# A helical minibinder against a DUF5680 protein

The target is a DUF5680 domain-containing protein from Candidatus Levybacteria, and the sequence used may cover just one domain. Its site is a stretch of β-sheet flanked by helices, presenting aromatic, polar and charged side chains to a 91-residue binder. The structures and binding effects described here all come from computation, not from experiment.

Target sequence: MDKEIDIMNKEELKSFLIKAKREGYASGETTTTKEADGSYSTRYESGDFKFHDNWFGGEPFGGREIVFYKGKPYWMMVYYGVDLTEANLAIPTLRKALSQMPDDFPARGPKIFEDGEFKYENDWQGDIGKFIGEETISKGGKQIYKTNYSGGPVDQRKE

Starting binder: HLSPAEQARSFNRFRRQLRRTLEDAFREHERRHGRRSAPLSYDEAWEEALRAAERFAANPENGLTLEDLLSFLNHHNPYLYGALARRFRRQ

Here is the predicted structure of the unmutated complex.
Amino acid sequence: MDKEIDIMNKEELKSFLIKAKREGYASGETTTTKEADGSYSTRYESGDFKFHDNWFGGEPFGGREIVFYKGKPYWMMVYYGVDLTEANLAIPTLRKALSQMPDDFPARGPKIFEDGEFKYENDWQGDIGKFIGEETISKGGKQIYKTNYSGGPVDQRKE
Amino acid sequence: HLSPAEQARSFNRFRRQLRRTLEDAFREHERRHGRRSAPLSYDEAWEEALRAAERFAANPENGLTLEDLLSFLNHHNPYLYGALARRFRRQ
């Protein structure tokens, strides 16, 4: 049994994702490109880890984040978000919530964030190593936005 | 038109200019309201980011459209803002 391949170090993964998103995006150590298929990619590396976020659109949007460890696929998250309003009323609140990404679950925004009459909620099961989640935004109690996401280890071997 | 490598350099130039623009905005906000005040709000920072993107896209030599830059901002600005807000709160 190859336990090193099958065992995810959640604290190491968490630290890397925080570094990629906060330091990489903020410091300019990421590389962003526009792909031929119209998607965008942002890449970052540190030590044995590589990060690749690839997405379509601005609003609505969908994409995935992948982490490679020692050159092999290790972890991913997929996501798709839709704003149900004609004027993209939820997007400003979504951006503010994402700016408060929690340290212990560096996937999306916090469990709750209120922005005037808008309310962001993020409900997930599991942890950064394996999870399913849904974030929503409501205005005056009426849901106007939803993103479904899920993630966890990839390329696991079994005996 | 730009190759993938030239586009990457152009996004990187935008990111550097955006960071300087936002840092300047955070400093000016602190100057006006004092260090004990909450830092520049996300909404105010977004307005600065949007203007920066409009200026950058207006120069055809940069080779990126406003649509490209808005897509980039949607993915990067929350984290850039978060990092700057934390730094200026700790001055």

The binder's first helix runs along the target's strand around Thr32, its second meets the target's helix at Arg95 and Lys96, and its third lies across the sheet. Each design mutates the template, the best binder so far, and replaces it only if predicted to bind better.

## The rim and the sheet

The first design is Pro4→Glu/Asp68→Gln. Pro4 grazes the target's Thr33, while Asp68 makes a salt bridge to its Lys34 and a hydrogen bond to its Tyr40. Carrying both mutations, the binder forms a far weaker predicted interaction. Gln68 keeps neither bond, and Glu4 sits near the target's Glu35, so lost attraction and new repulsion may both contribute.

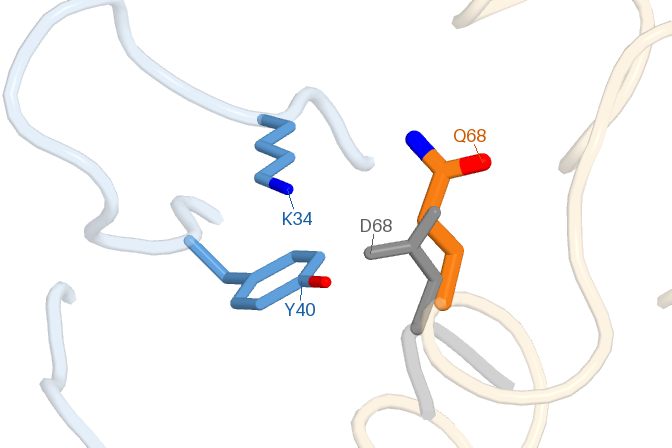
Asp68→Gln beside the target's Lys34 and Tyr40, with the old side chain gray, the new one orange and target residues blue. In every panel, a dashed line is a polar contact in that particular model; the text follows the consensus of the predictions, so the two can differ.

Next, the binder is altered by Tyr42→Trp, where the tyrosine rests against the target's Arg95, Lys96 and Ser99. Its modelled grip loosens greatly. Tryptophan still reaches Arg95 and Lys96 but loses Ser99, suggesting that the larger ring fits poorly.

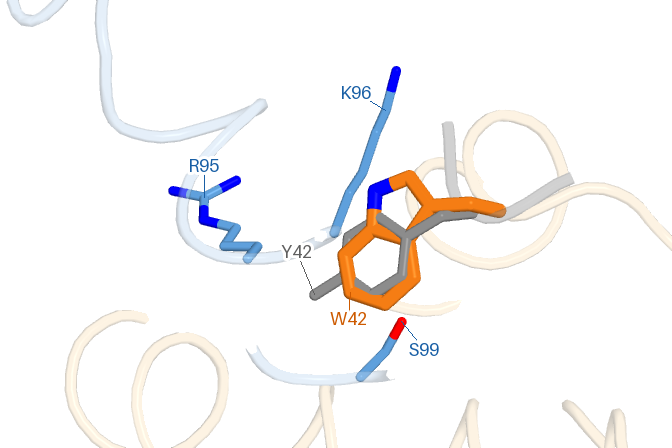
Tyr42→Trp with the target's Arg95, Lys96 and Ser99.

Ser71→Pro replaces a serine that touches the target's Tyr40 and hydrogen-bonds to its Trp55 and Gly57 backbone. The variant is predicted to bind worse. Only the Tyr40 packing survives, and the binder's Asp68 loses hold of that ring. Proline cannot donate a hydrogen bond and probably strains the helix.

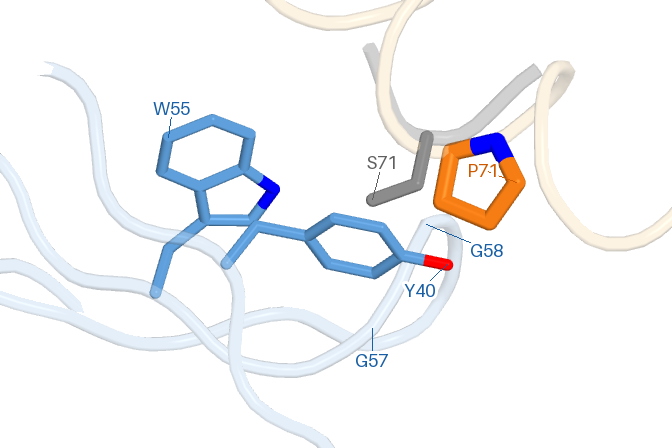
Ser71→Pro with the target's Tyr40, Trp55, Gly57 and Gly58.

Ser71→His replaces the same serine. The binder bearing it is expected to stick better, and becomes the template. Histidine hydrogen-bonds to the target's Tyr40 and Gly58 backbone and packs against Tyr40 and Gly57. A polar ring seems to cover more surface while still finding bonding partners.

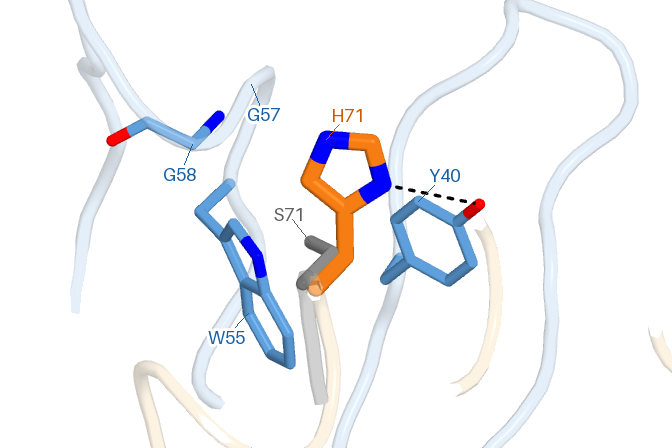
Ser71→His with the target's Tyr40, Trp55, Gly57 and Gly58.

## Around the target's Thr32 and Tyr25

In Gln7→Ser/Arg15→Gln/His76→Asn, the outgoing residues hydrogen-bond to the target's Lys34 backbone, Gly28 backbone and Thr42, respectively. Against the template, this design likely wins on binding, and it is carried forward. Ser7 keeps the backbone bond, Gln15 bonds to the target's Thr30, and Asn76 to its Tyr25. Shorter polar side chains may seat the helices better, though the credit cannot be divided.

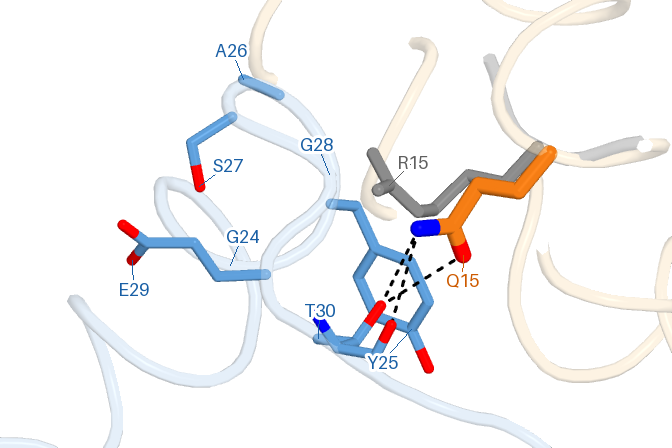
Arg15→Gln beside the target's segment from Gly24 to Thr30.

Then comes Phe11→Ser/Leu80→Met/Tyr81→Phe. Phe11 covers the target's Thr32, Thr33 and Tyr40, Leu80 leans on its Tyr25, and Tyr81 brushes its Ser99. The computed interaction is weaker than the template's. Met80 and Phe81 keep those contacts, whereas Ser11 bonds to the Thr32 backbone but leaves Thr33 and Tyr40. The missing ring is the likeliest cause.

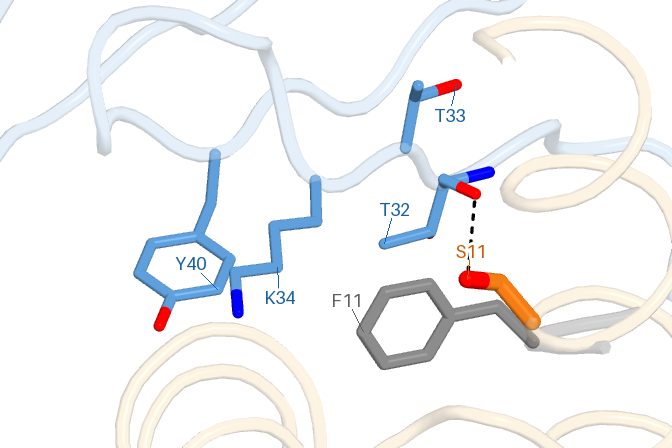
Phe11→Ser with the target's Thr32, Thr33, Lys34 and Tyr40.

Ser37→Ala/Phe72→Val changes a loop serine with no lasting target contact and a phenylalanine resting on the target's Thr32. The predicted grip tightens, making this the template. Ala37 stays clear, while Val72 touches both Thr32 and Tyr40, and the binder's Gln15 gains a bond to Thr32. Valine may let the helix settle closer, although it is not tested alone.

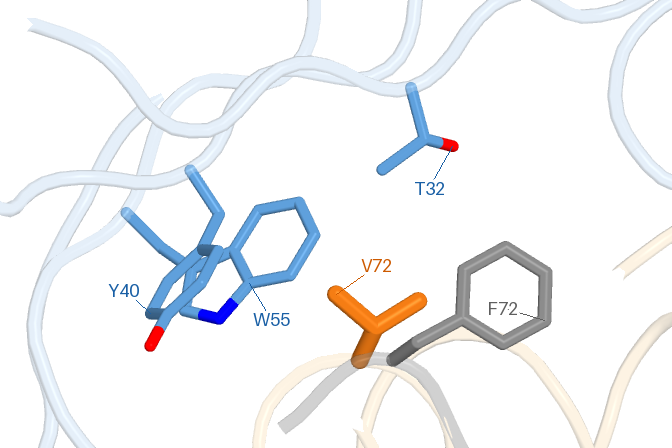
Phe72→Val with the target's Thr32, Tyr40 and Trp55.

## The flanking helices

Tyr42→Phe removes just the hydroxyl from the ring lying on the target's Arg95, Lys96 and Ser99. This variant is predicted to bind far worse. Phe42 makes no steady contact, and the binder shifts on the target. Given the tryptophan result, the site seems to need both tyrosine's size and its polar tip, although no hydrogen bond from that tip is evident.

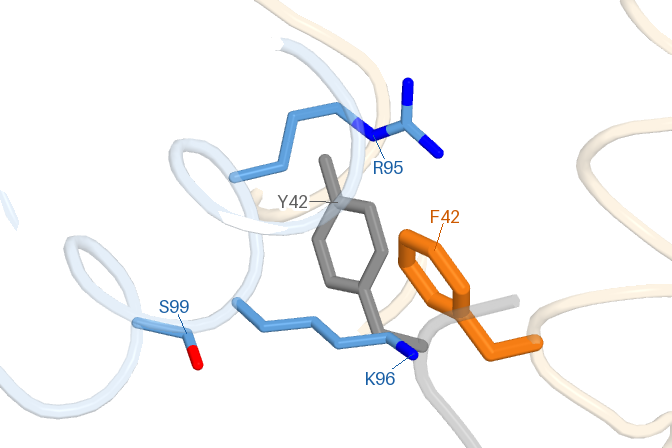
Tyr42→Phe with the target's Arg95, Lys96 and Ser99.

In Leu69→Tyr/Arg86→Glu, the leucine has no steady target contact, and the arginine lies against the target's like-charged Arg22. The binder should stick about as well as the template, which stays. Neither new residue engages the target, so any relief from repulsion may be offset by lost packing.

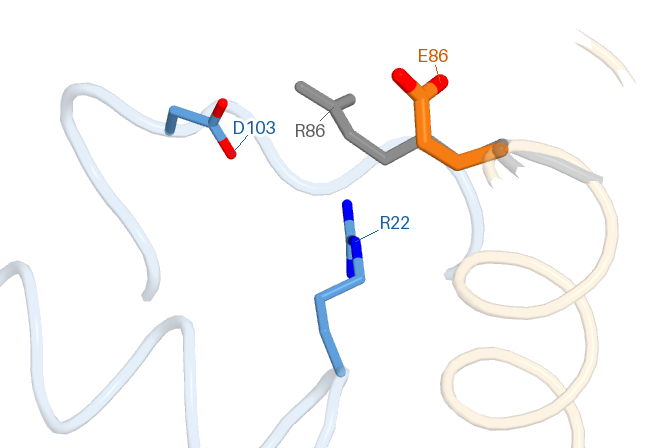
Arg86→Glu with the target's Arg22 and Asp103.

Asp43→Lys reverses a charge that pairs with the target's Lys96. It likely ties on binding, and is not kept. The salt bridge disappears and Lys43 finds no partner. Perhaps this pair contributes little because water competes for both charges.

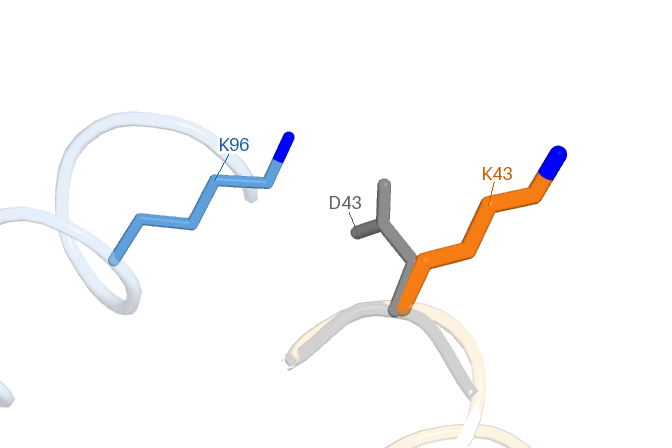
Asp43→Lys with the target's Lys96.

## The third helix across the sheet

The next design is Arg55→Glu/His71→Gln/Ala83→Asp. Arg55 is clear of the target, His71 engages its Tyr40 and Gly57, and Ala83 touches its Arg22. The modelled interaction is weaker than the template's. Glu55 remains uninvolved, Gln71 trades the Tyr40 hydrogen bond for one to the target's Trp55, and Asp83 moves to its Ala26. The binder also loses contacts with the target's Tyr25, suggesting a less snug third helix.

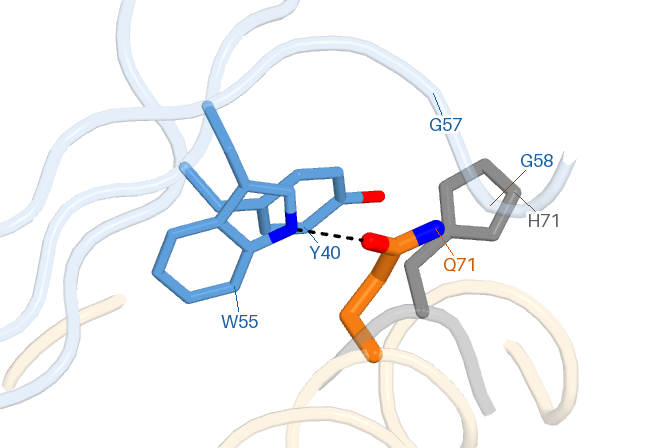
His71→Gln with the target's Tyr40, Trp55, Gly57 and Gly58.

His75→Lys alters a histidine that packs against the target's Asp53, Trp55 and Tyr79, hydrogen-bonding to Asp53 and Tyr79. The predicted grip loosens. Lysine forms a salt bridge with Asp53 and keeps the Tyr79 bond, but packs only on Trp55, and the binder's His71 and Val72 lose interactions with Tyr40. Ring shape apparently matters more here than charge.

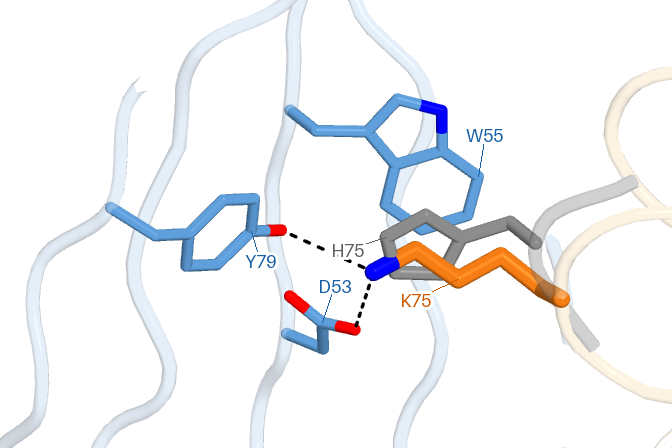
His75→Lys with the target's Asp53, Trp55 and Tyr79.

His71→Gln/Ala83→Asp revisits the residues on the target's Tyr40, Gly57 and Arg22, leaving the binder's Arg55 alone. This variant is also expected to bind worse. Gln71 again bonds to Trp55 and gives up Gly57, and Asp83 again meets Ala26. The earlier loss therefore does not require Arg55→Glu, but either remaining mutation could be responsible.

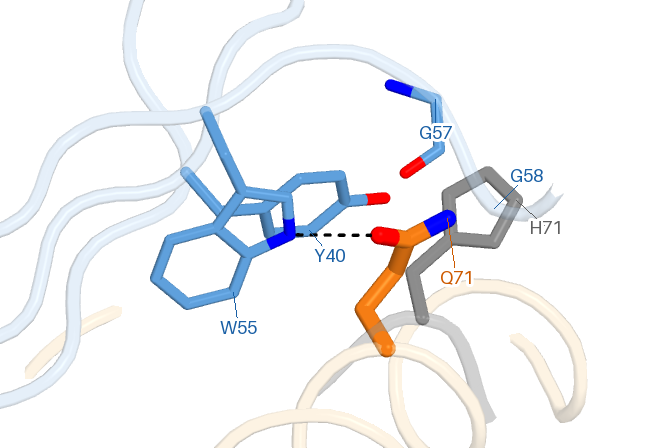
His71→Gln, from the double mutant, with the target's Tyr40, Trp55, Gly57 and Gly58.

## Side chains across all three helices

In Phe11→Gln/Glu23→Gln/Tyr79→Ile, Phe11 spans the target's Thr32 to Lys34 and Tyr40, Glu23 skims its Ala26, and the binder's Tyr79 lies on its Lys21 and Tyr25. The binder is predicted to stick far worse. No reliable placement emerges, so there are no new contacts to interpret. Removing aromatic rings from separate patches is a plausible cause.

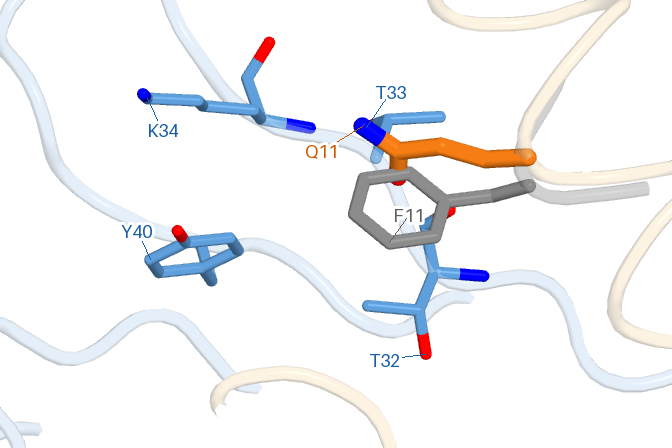
Phe11→Gln with the target's Thr32, Thr33, Lys34 and Tyr40.

Gln15→Leu/Tyr42→Arg/Asn74→Arg replaces hydrogen-bond partners of the target's Thr32 and Arg95, along with the tyrosine on its Arg95, Lys96 and Ser99. Against the template, it likely loses by a wide margin. Leu15 hardly reaches Thr32, Arg42 bonds to Ser99 but leaves Arg95, and Arg74 turns to the target's Ile91. Extra positive charge probably suits this basic helix poorly.

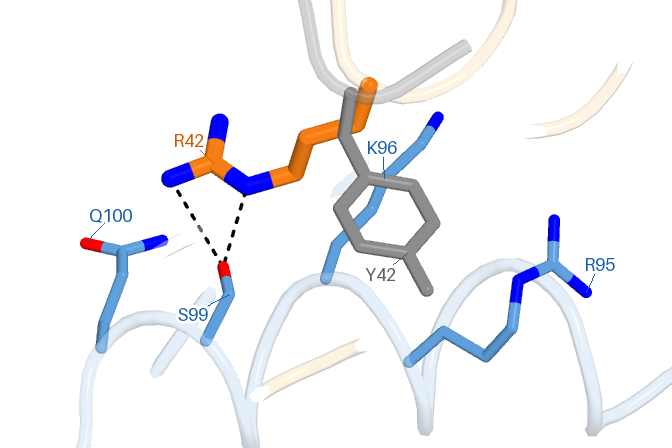
Tyr42→Arg with the target's Arg95, Lys96, Ser99 and Gln100.

His75→Ser shrinks the residue nestled among the target's Asp53, Trp55 and Tyr79. The computed interaction is weaker. Serine touches only Trp55, and the neighboring interactions with Tyr40 suffer as they do with lysine. Histidine seems to combine reach with a shape that steadies this part of the helix.

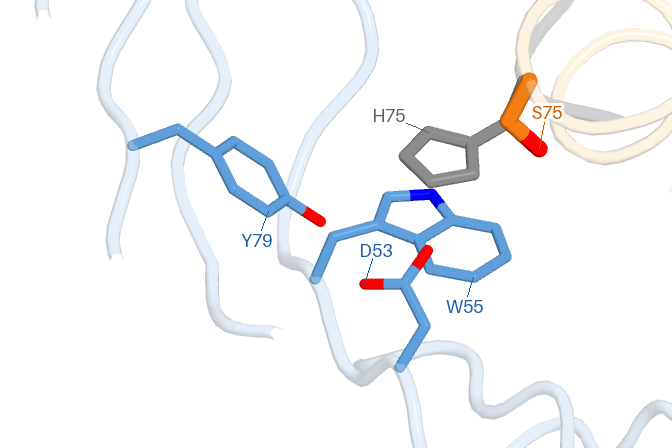
His75→Ser with the target's Asp53, Trp55 and Tyr79.

## The first helix along the strand

Ala8→Lys/Phe11→Gln changes an alanine skimming the target's Thr31 to Thr33 and the phenylalanine reaching its Thr32 and Tyr40. The modelled grip loosens sharply. Lys8 packs on Thr33 and Gln11 bonds to the Lys34 backbone, but Gln11 leaves Thr32 and Tyr40, and the binder's Ser7 releases Lys34. As with serine at position 11, a backbone bond seems poor payment for the ring, though Lys8 may share the blame.

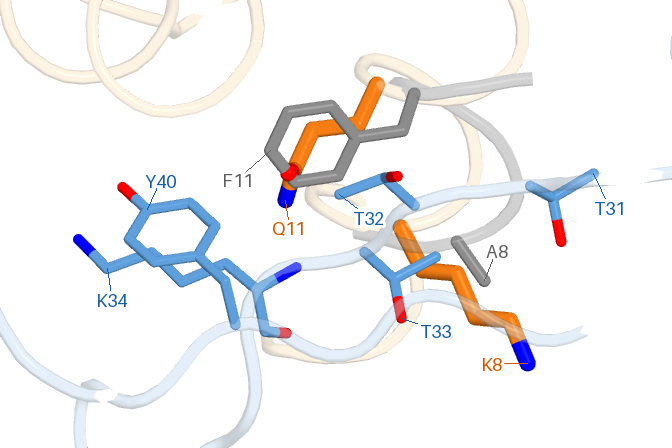
Phe11→Gln and Ala8→Lys with the target's Thr31 to Lys34 and Tyr40.

In Ser7→Met/Leu80→Ile, the serine hydrogen-bonds to the target's Lys34 backbone and the leucine rests on its Tyr25. The variant is predicted to bind worse. Both replacements still pack there, but the Lys34 bond goes, as do bonds from the binder's His71 and Asn76. Either the missing hydroxyl or isoleucine's branching could unsettle the fit.

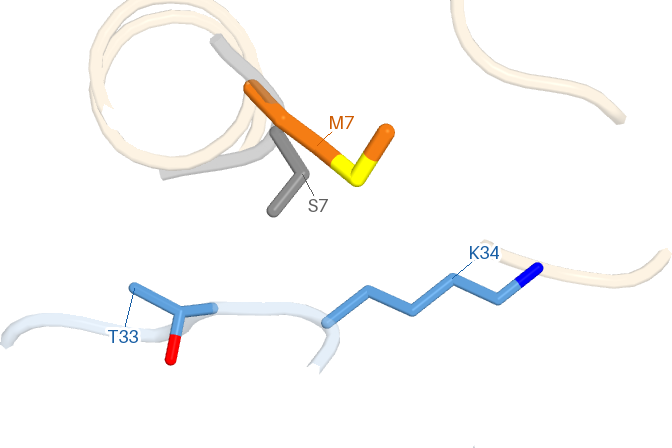
Ser7→Met with the target's Thr33 and Lys34.

## What the site wants

The best design carries Gln7→Ser/Arg15→Gln/Ser37→Ala/Ser71→His/Phe72→Val/His76→Asn. It is predicted to bind far better than the start, with a confidently modelled interface.

Final binder: HLSPAESARSFNRFQRQLRRTLEDAFREHERRHGRRAAPLSYDEAWEEALRAAERFAANPENGLTLEDLLHVLNHNNPYLYGALARRFRRQ

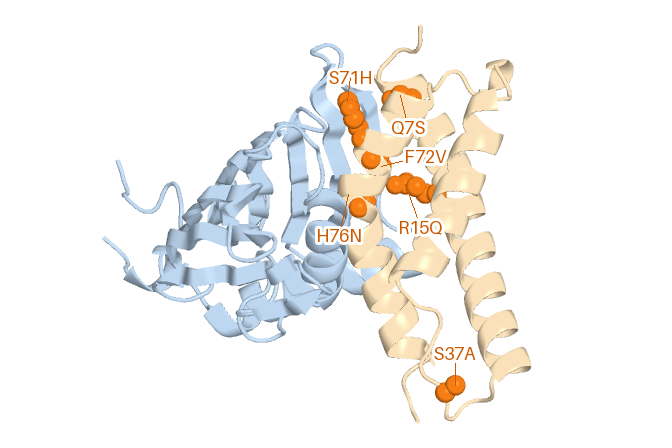
The final complex, with the target pale blue, the binder pale orange and side chains that differ from the start as orange spheres.

Single mutations give the clearest guidance. The predictions favor tyrosine at binder position 42, against the target's Arg95, Lys96 and Ser99, and histidines at 71 and 75, against its Tyr40 and its Asp53, Trp55 and Tyr79 cluster.

Combined mutations, less decisively, favor Phe11 and a compact Val72 over the target's Thr32 and Tyr40, Asp68 beside its Lys34, and polar Ser7, Gln15 and Asn76 for hydrogen bonds to its strands and Tyr25. The binder's Asn74 and Tyr79 seem worth keeping, while its charges at 43 and 86 appear negotiable.

The predictions argue against swapping binder Tyr42 even for another aromatic, putting proline at 71, or trading the rings at 11 and 75 for small or flexible polar side chains. At this site, an added salt bridge or hydrogen bond does not appear to make up for lost ring packing.